Engineer: The target is a PadR family transcriptional regulator from Bifidobacterium: MSDSALHEPKWPALWVRAAMRTAILACLEAGPLHGYAIALALEGIGFGRPKGGSLYPILEELKMAGSVVDEWEQSDGGPGRRVYRLTADGRKRLKCERGQWRELADSLASAGMTGNGANQPSNAVIQAASTSSASTAAD

The starting minibinder is: SELRRLLERIRETLRNGATREQLKEFKKILISLFVEEVEEGEMGEEEAERAIAAIIGDDGEIREQSLYDQAVFLLEEVAAAEAAQ

Predicted structure:
């Protein structure tokens, strides 16, 4: 009965865990969503469909941080439910985190690509730094 | 299904005001579902511990709204699974 295999994340589990908070904020950018709708939106961006037990503790954390608020939404003829909305601080946080994730990705993509010799100090410069007092090393 | 009817009962009871004994019963039911999710590989053990802590809180008081949110989430999950069949 489980359809977990149909909702597998596109990304490795550790990456999903690391970016889940940013992903939730991103899913709320277009407007408020209730819990299961957030889970579906996360699935739509390749983060898999988290269970409520995994999702709600993170939403509470974001609420305590001031990044989201919740409000009760009454449905016509049915039970109401809690919806989540970005705060102004949440929108600022999302913008900042998107920039940081981009910088991380750029750093990973460029690591070890130092074949542009024009940007490398010469061996003479490195040797001179090595023969001077070690206490002059930069921090 | 039997799970759907159980979850509907939990949701309706919480909406109408649950007694302390009913809250204890619903807590046990949700914890058993989290344990099942761990056994099936759907949830990690640390995730389950956090989910349980979110229901009970640091002070040991059952968080009625958390129980309600979980029941509603599970009902929507069940409905989606039934529609996909």
């Amino acid at each position: 009965m489980s359809d977990s295999a149909l909702h597998e994340p596109k990304w490795p589990a550790l990456w999903v865990r690391a970016a889940m908070r940013t992903a939730i904020l991103a899913c709320l950018e277009a407007g408020p969503l209730h819990g299961y709708a957030i889970a579906l939106a996360l699935e739509g961006i390749g983060f898999g469909r988290p269970k409520g037990g995994s999702l709600y503790p993170i939403l509470e954390e974001l609420k305590m941080a001031g990044s989201v608020v919740d409000e009760w939404e009454q449905s016509d003829g049915g039970p109401g439910r809690r919806v989540y909305r970005l705060t102004a601080d949440g929108r600022k946080r999302l913008k900042c985190e998107r920039g940081q994730w981009r910088e991380l990705a750029d750093s990973l993509a460029s690591a070890g690509m130092t074949g542009n010799g024009a940007n490398q100090p010469s061996n003479a410069v490195i040797q001179a730094a090595s023969t001077s007092s070690a206490s002059t090393a930069a921090d | 299904s039997e799970l759907r009817r159980l979850l509907e009962r939990i949701r309706e009871t919480l909406r109408n005001g649950a007694t302390r004994e009913q809250l204890k019963e619903f807590k046990k039911i949700l914890i058993s579902l989290f344990v099942e999710e761990v056994e099936e590989g759907e949830m990690g053990e640390e995730e389950a511990e956090r989910a349980i802590a979110a229901i009970i809180g640091d002070d040991g008081e059952i968080r009625e709204q958390s129980l309600y949110d979980q029941a509603v989430f599970l009902l929507e999950e069940v409905a989606a699974a039934e529609a996909a069949q």

Analyst: Every structure and binding effect discussed here is predicted by computation rather than measured.

Engineer: What does Q70M, in the binder's fourth helix, do?

Analyst: It is predicted to diminish binding. Q70 hydrogen-bonds to the backbone of target G52 and G53, which methionine's side chain cannot do. M70 rests against target Y56 instead, and the binder shifts, drawing its F73 away from target Y36 and A39. The amide probably helps anchor this pose, and the starting design remains our template.

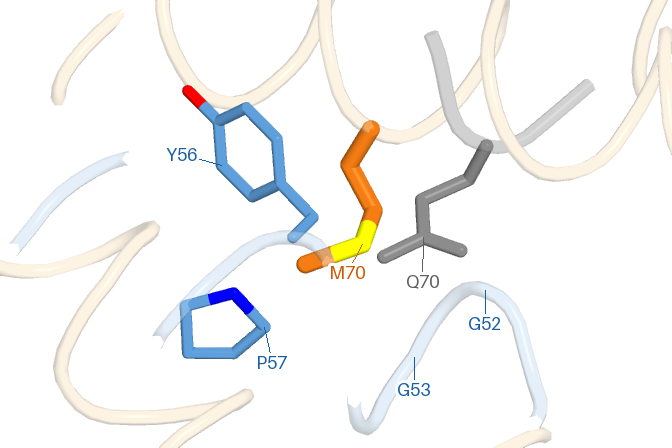
Q70M near target G52, G53, Y56 and P57, with the old side chain gray, the new one orange and target residues blue. Dashes in these pictures mark polar contacts in a single prediction; a bond that most other predictions lack is treated as absent in the text.

Engineer: How about E47L, in the third helix?

Analyst: Computed binding goes down sharply. E47 only grazes target G53 and S54, yet with leucine the binder has no dependable placement. Such faint contacts do not explain so large a loss.

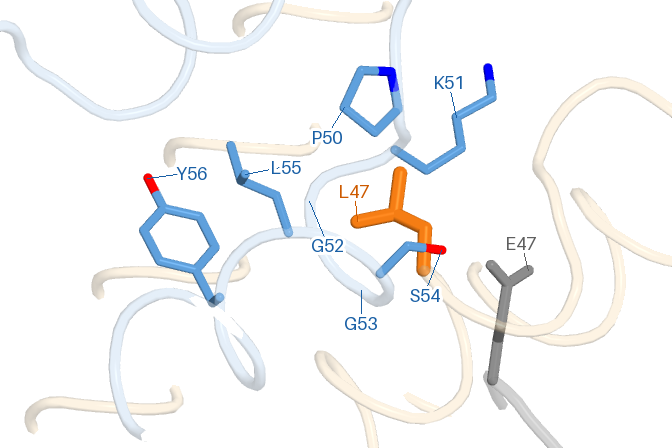
E47L laid onto the template's pose, beside target P50 through Y56.

Engineer: The next step pairs R50A in the third helix with Q65Y in the fourth. What happens?

Analyst: Predicted binding is about the same. Alanine sits against target P57, which arginine only brushes, and tyrosine takes over glutamine's contact with target R82. Neither replacement is kept.

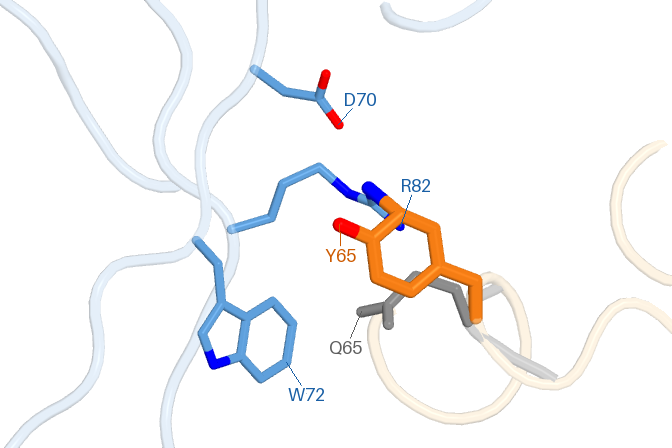
Q65Y with target D70, W72 and R82.

Engineer: And R11K in the first helix with A51L in the third?

Analyst: That variant is expected to be a much weaker binder, and its position on the target is uncertain. In the template, R11 touches target P79 and A51 lies against target G53. Leucine may be too bulky for that close approach, though its effect cannot be separated from the lysine's.

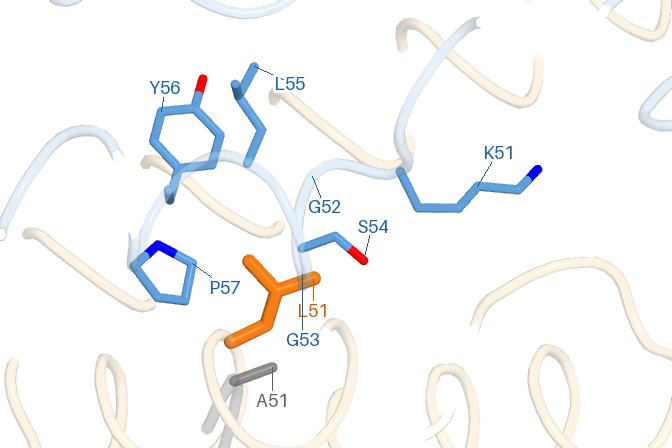
A51L laid onto the template's pose, beside target K51 through P57.

Engineer: What about E47K together with E77L, in the fourth helix?

Analyst: The pair underperforms badly in silico, with no reliable pose. E77 lies against target Y36 and forms a salt bridge with target K51, which leucine cannot maintain. E47K also reverses a charge near the interface. Either could contribute to the loss.

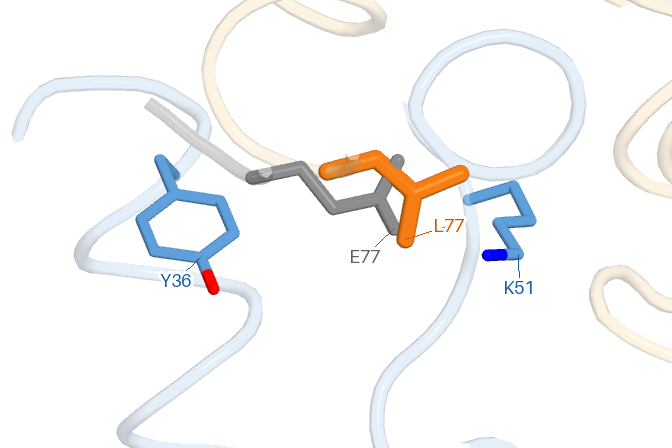
E77L laid onto the template's pose, with target Y36 and K51.

Engineer: How does A51N fare alongside Y68R, in the fourth helix?

Analyst: Predicted binding is far weaker, and no convincing complex emerges. Y68 sets its ring against target W72 and hydrogen-bonds to the backbone of target G80. Arginine removes that ring, while asparagine puts a larger, polar group beside target G53. Both are plausible causes.

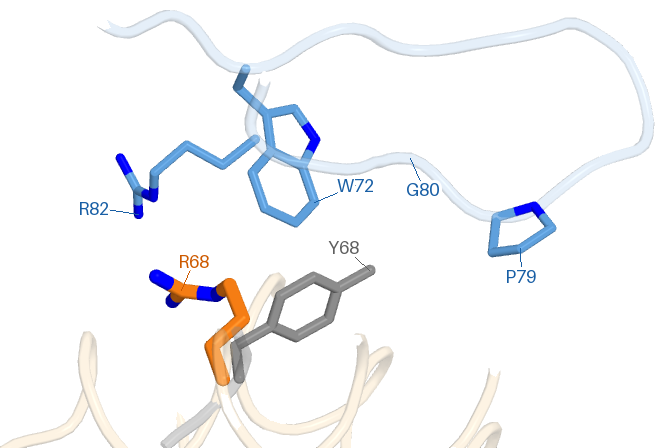
Y68R with target W72, P79, G80 and R82.

Engineer: What comes of F73I alone, in the fourth helix?

Analyst: It is predicted to diminish binding greatly. F73 nestles among target G35, Y36, A39, K51, G52 and Y56. Isoleucine is also hydrophobic, but it is shorter and branched, and the variant finds no settled pose. This site probably needs the reach and flat face of the ring.

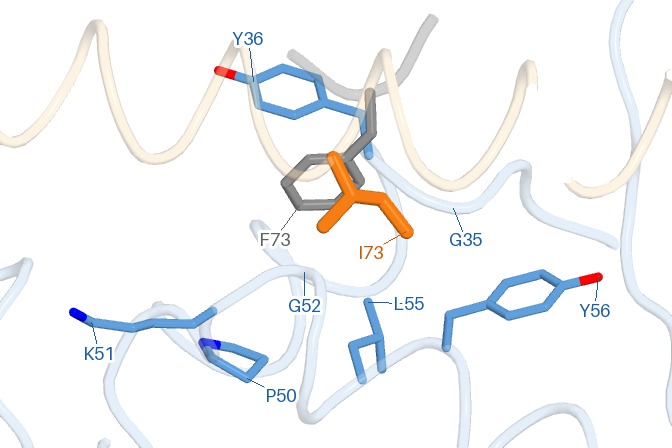
F73I among target G35, Y36, K51, G52 and Y56.

Engineer: And I55T, in the third helix?

Analyst: Computed binding goes up. I55 has no lasting contact with the target, whereas T55 touches target Y56 and E60, and its backbone hydrogen-bonds to target R82. The binder shifts: its F34 reaches target G52 and Y56, and its E37 hydrogen-bonds to the G52 backbone, while its R11, A51 and Y68 leave target P79, G53 and W72, respectively. A smaller, more polar side chain may allow this new seating. This variant becomes the template.

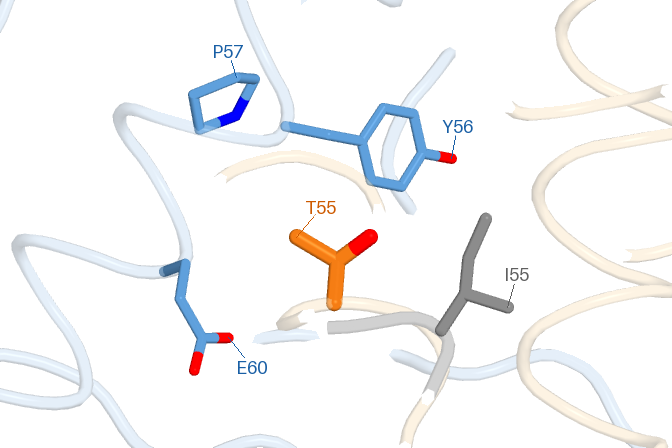
I55T with target Y56, P57 and E60, the earlier binder laid onto the new pose.

Engineer: From there, what do E42H, in a loop, and T55M do?

Analyst: Together they underperform heavily in silico. E42 hydrogen-bonds to target S54, whereas histidine merely skims target K51. Methionine keeps none of threonine's steady contacts, and the binder moves, pulling its F34 off target G52, G53 and Y56. A large hydrophobic residue at 55 may disfavor the new seating, but the lost S54 bond could matter too.

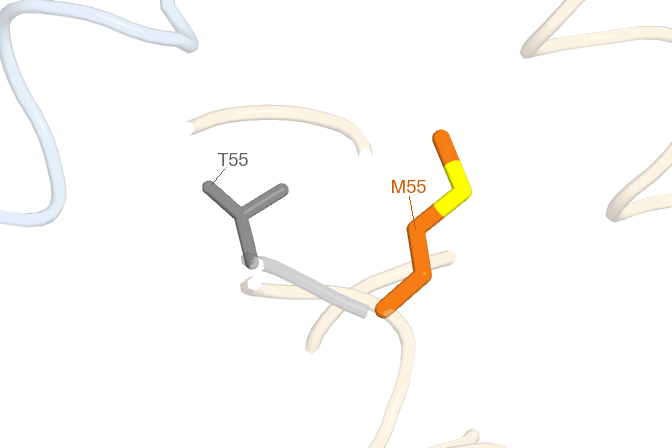
T55M, the earlier binder laid onto the new pose, with no target residue near enough to draw.

Engineer: What about Q65W?

Analyst: Predicted binding is much weaker. In this template Q65 lies against target W72 and P79, while tryptophan leans on target R82. The pose changes, costing binder F34 its contact with target Y56 and binder E37 its hydrogen bonds to the backbone of target G52 and G53. The large indole may not fit this seating, although tyrosine appears tolerated in the original one.

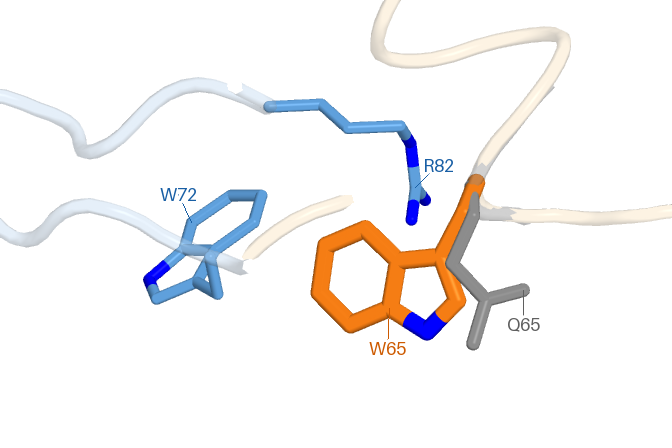
Q65W with target W72 and R82, the earlier binder laid onto the new pose.

Engineer: This step combines L14R in the first helix with S66M in the fourth. How does it do?

Analyst: Computed binding drops steeply, leaving no trustworthy pose. S66 hydrogen-bonds to target R82, and methionine lacks its hydroxyl. L14 hardly reaches target P79, but a charge there might disturb the binder's own helix packing. The two effects cannot be told apart.

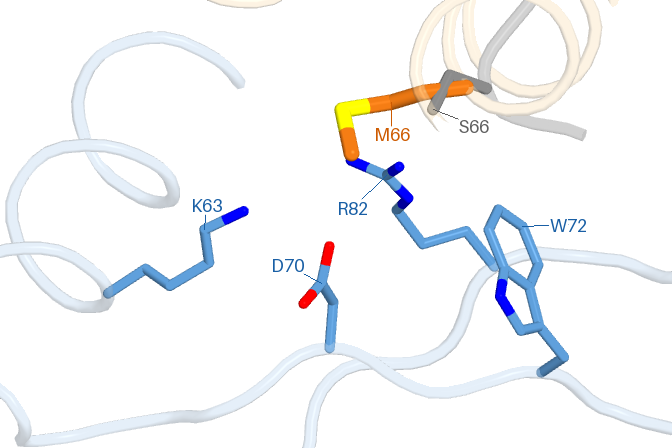
S66M laid onto the template's pose, with target K63, D70, W72 and R82.

Engineer: And D69G with V72D, both in the fourth helix?

Analyst: The result is expected to be a far weaker binder. D69 forms a salt bridge with target R81, hydrogen-bonds to target Y56 and touches target R82; glycine retains only a glancing contact with Y56. V72 rests on target R81, which aspartate scarcely reaches. Moving the acid along the helix apparently cannot replace those interactions, and glycine may also loosen the helix.

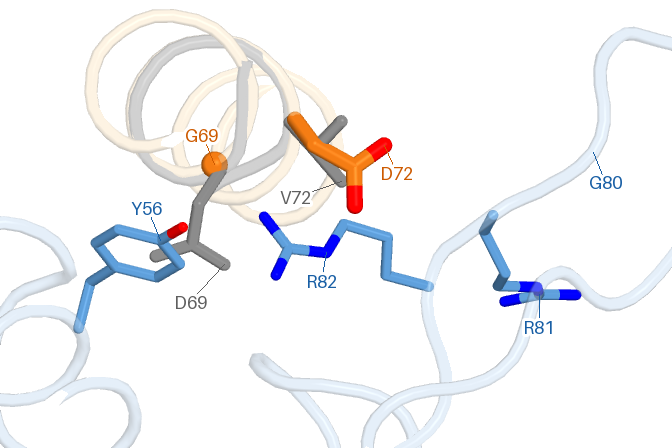
D69G and V72D with target Y56, G80, R81 and R82, the earlier binder laid onto the new pose.

Engineer: What happens with Q65D and Q70M together?

Analyst: They outperform the template in silico, and both carry forward. D65 keeps the contact with target W72, touches target R81 and forms a salt bridge with target R82, so an acid plausibly suits this basic patch. Binder T55 trades its earlier contacts for a hydrogen bond to target E60. M70 lies against target Y56, as Q70 does in this pose. Unlike in the first step, glutamine has no bonds to the target backbone to lose, which may explain why methionine is now acceptable. Neither replacement can take the credit alone.

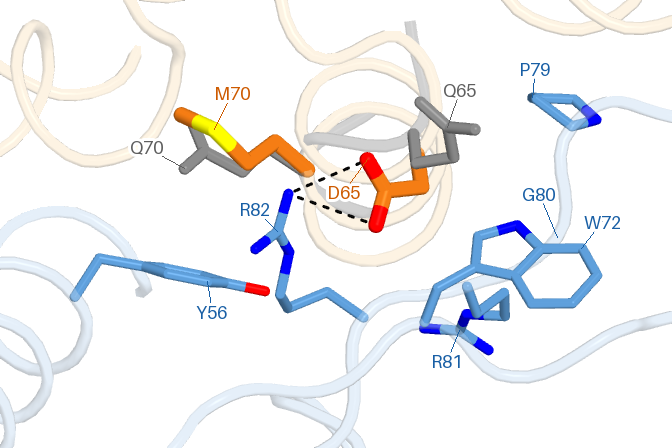
Q65D and Q70M with target Y56, W72, P79, R81 and R82.

Engineer: Does G57E, in a binder loop, change anything?

Analyst: Computed binding holds roughly level. Neither glycine nor glutamate engages the target steadily. Elsewhere, binder T55 swaps its bond to target E60 for contact with target Y56, and binder D69 comes off target R82. The template stays as it is.

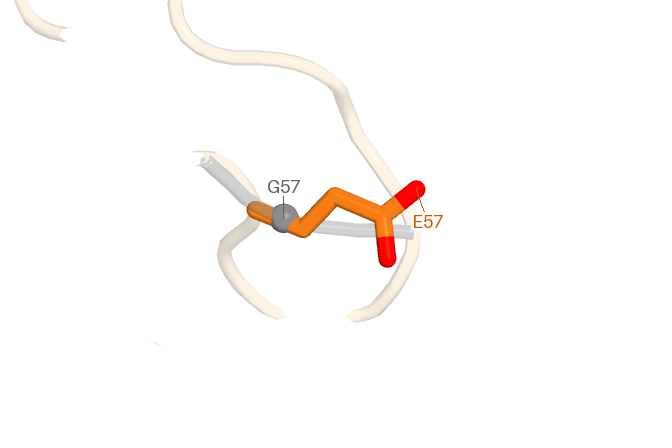
G57E, with no target residue near enough to draw.

Engineer: How about A48V in the third helix with E64R in the fourth?

Analyst: Predicted binding is essentially unchanged, so neither is kept. Valine settles against target P57, which alanine only grazes, while arginine gives up most of E64's contact with target P79. Binder I52 gains target Y56, and binder D65 loses target R81. The gains and losses may cancel.

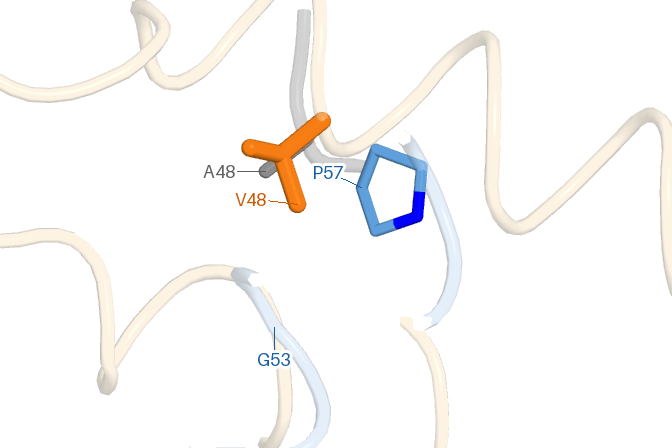
A48V with target G53 and P57.

Engineer: And A48V with the loop replacement R63M?

Analyst: That pair roughly matches the template in silico and is not carried forward. Valine again meets target P57. R63 forms a salt bridge with target D70 but also sits near the positive charges of target K63 and R82. Methionine makes no steady contact, so it sheds attraction and repulsion alike, perhaps with little net effect.

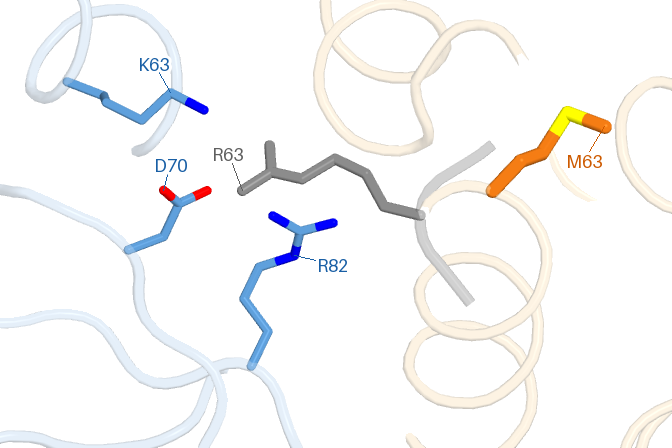
R63M with target K63, D70 and R82.

Engineer: What about A48V with the loop replacement I62E?

Analyst: This combination is predicted to boost binding, and it becomes the template. V48 now touches both target G53 and P57. Binder I52 and T55 pick up target Y56, and the T55 backbone regains its hydrogen bond to target R82. Since the other A48V pairs make little difference, I62E probably contributes. Neither residue at 62 contacts the target steadily, however, so the contacts do not show how.

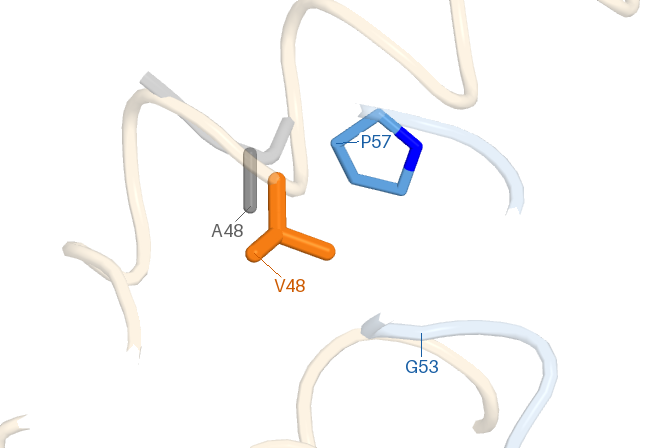
A48V beside target G53 and P57.

Engineer: Which design is best overall?

Analyst: The one carrying A48V, I55T, I62E, Q65D and Q70M, which is expected to be a far stronger binder than the starting design: SELRRLLERIRETLRNGATREQLKEFKKILISLFVEEVEEGEMGEEEVERAIAATIGDDGEEREDSLYDMAVFLLEEVAAAEAAQ

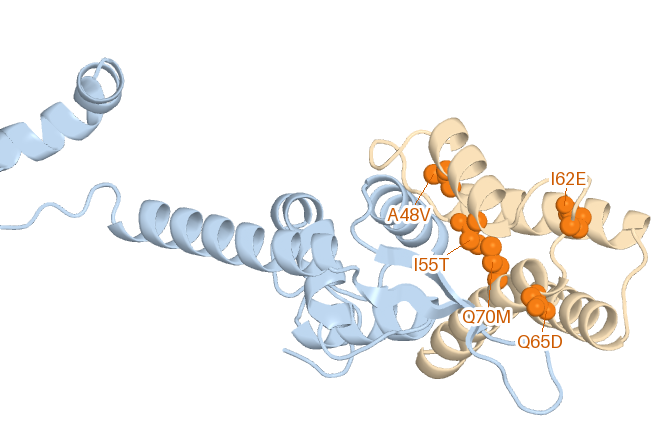
The whole final complex, with the target pale blue, the binder pale orange and side chains that differ from the start as orange spheres.

Engineer: So what does this target want from a binder?

Analyst: The predictions favor hydrophobic cover around target Y56 and P57. Binder F73 and F34 supply aromatic rings beside Y56, joined by I52 and M70, while M43, V48 and A51 cover P57. At the edge, a small, polar threonine at binder position 55 reaches target Y56, E60 and R82.

Around that core, they favor acids and hydrogen-bonding groups. Binder D69 and E76 form salt bridges with target R81. Binder E37 and E77 lie against target K51 and bond to the backbone of target G52, while binder E42 and S66 bond to target S54 and R82, respectively. Aspartate is accepted at binder position 65, though its salt bridge does not persist in the final model.

The clearest things to avoid, from single replacements in the binder, are isoleucine in place of the ring at 73, tryptophan at 65 and leucine at 47. Paired replacements suggest, less firmly, keeping 51 small and retaining the acids at 69 and 77. Position 70 seems to depend on the pose: the predictions favor glutamine while it bonds to the target backbone, and accept methionine once it faces target Y56.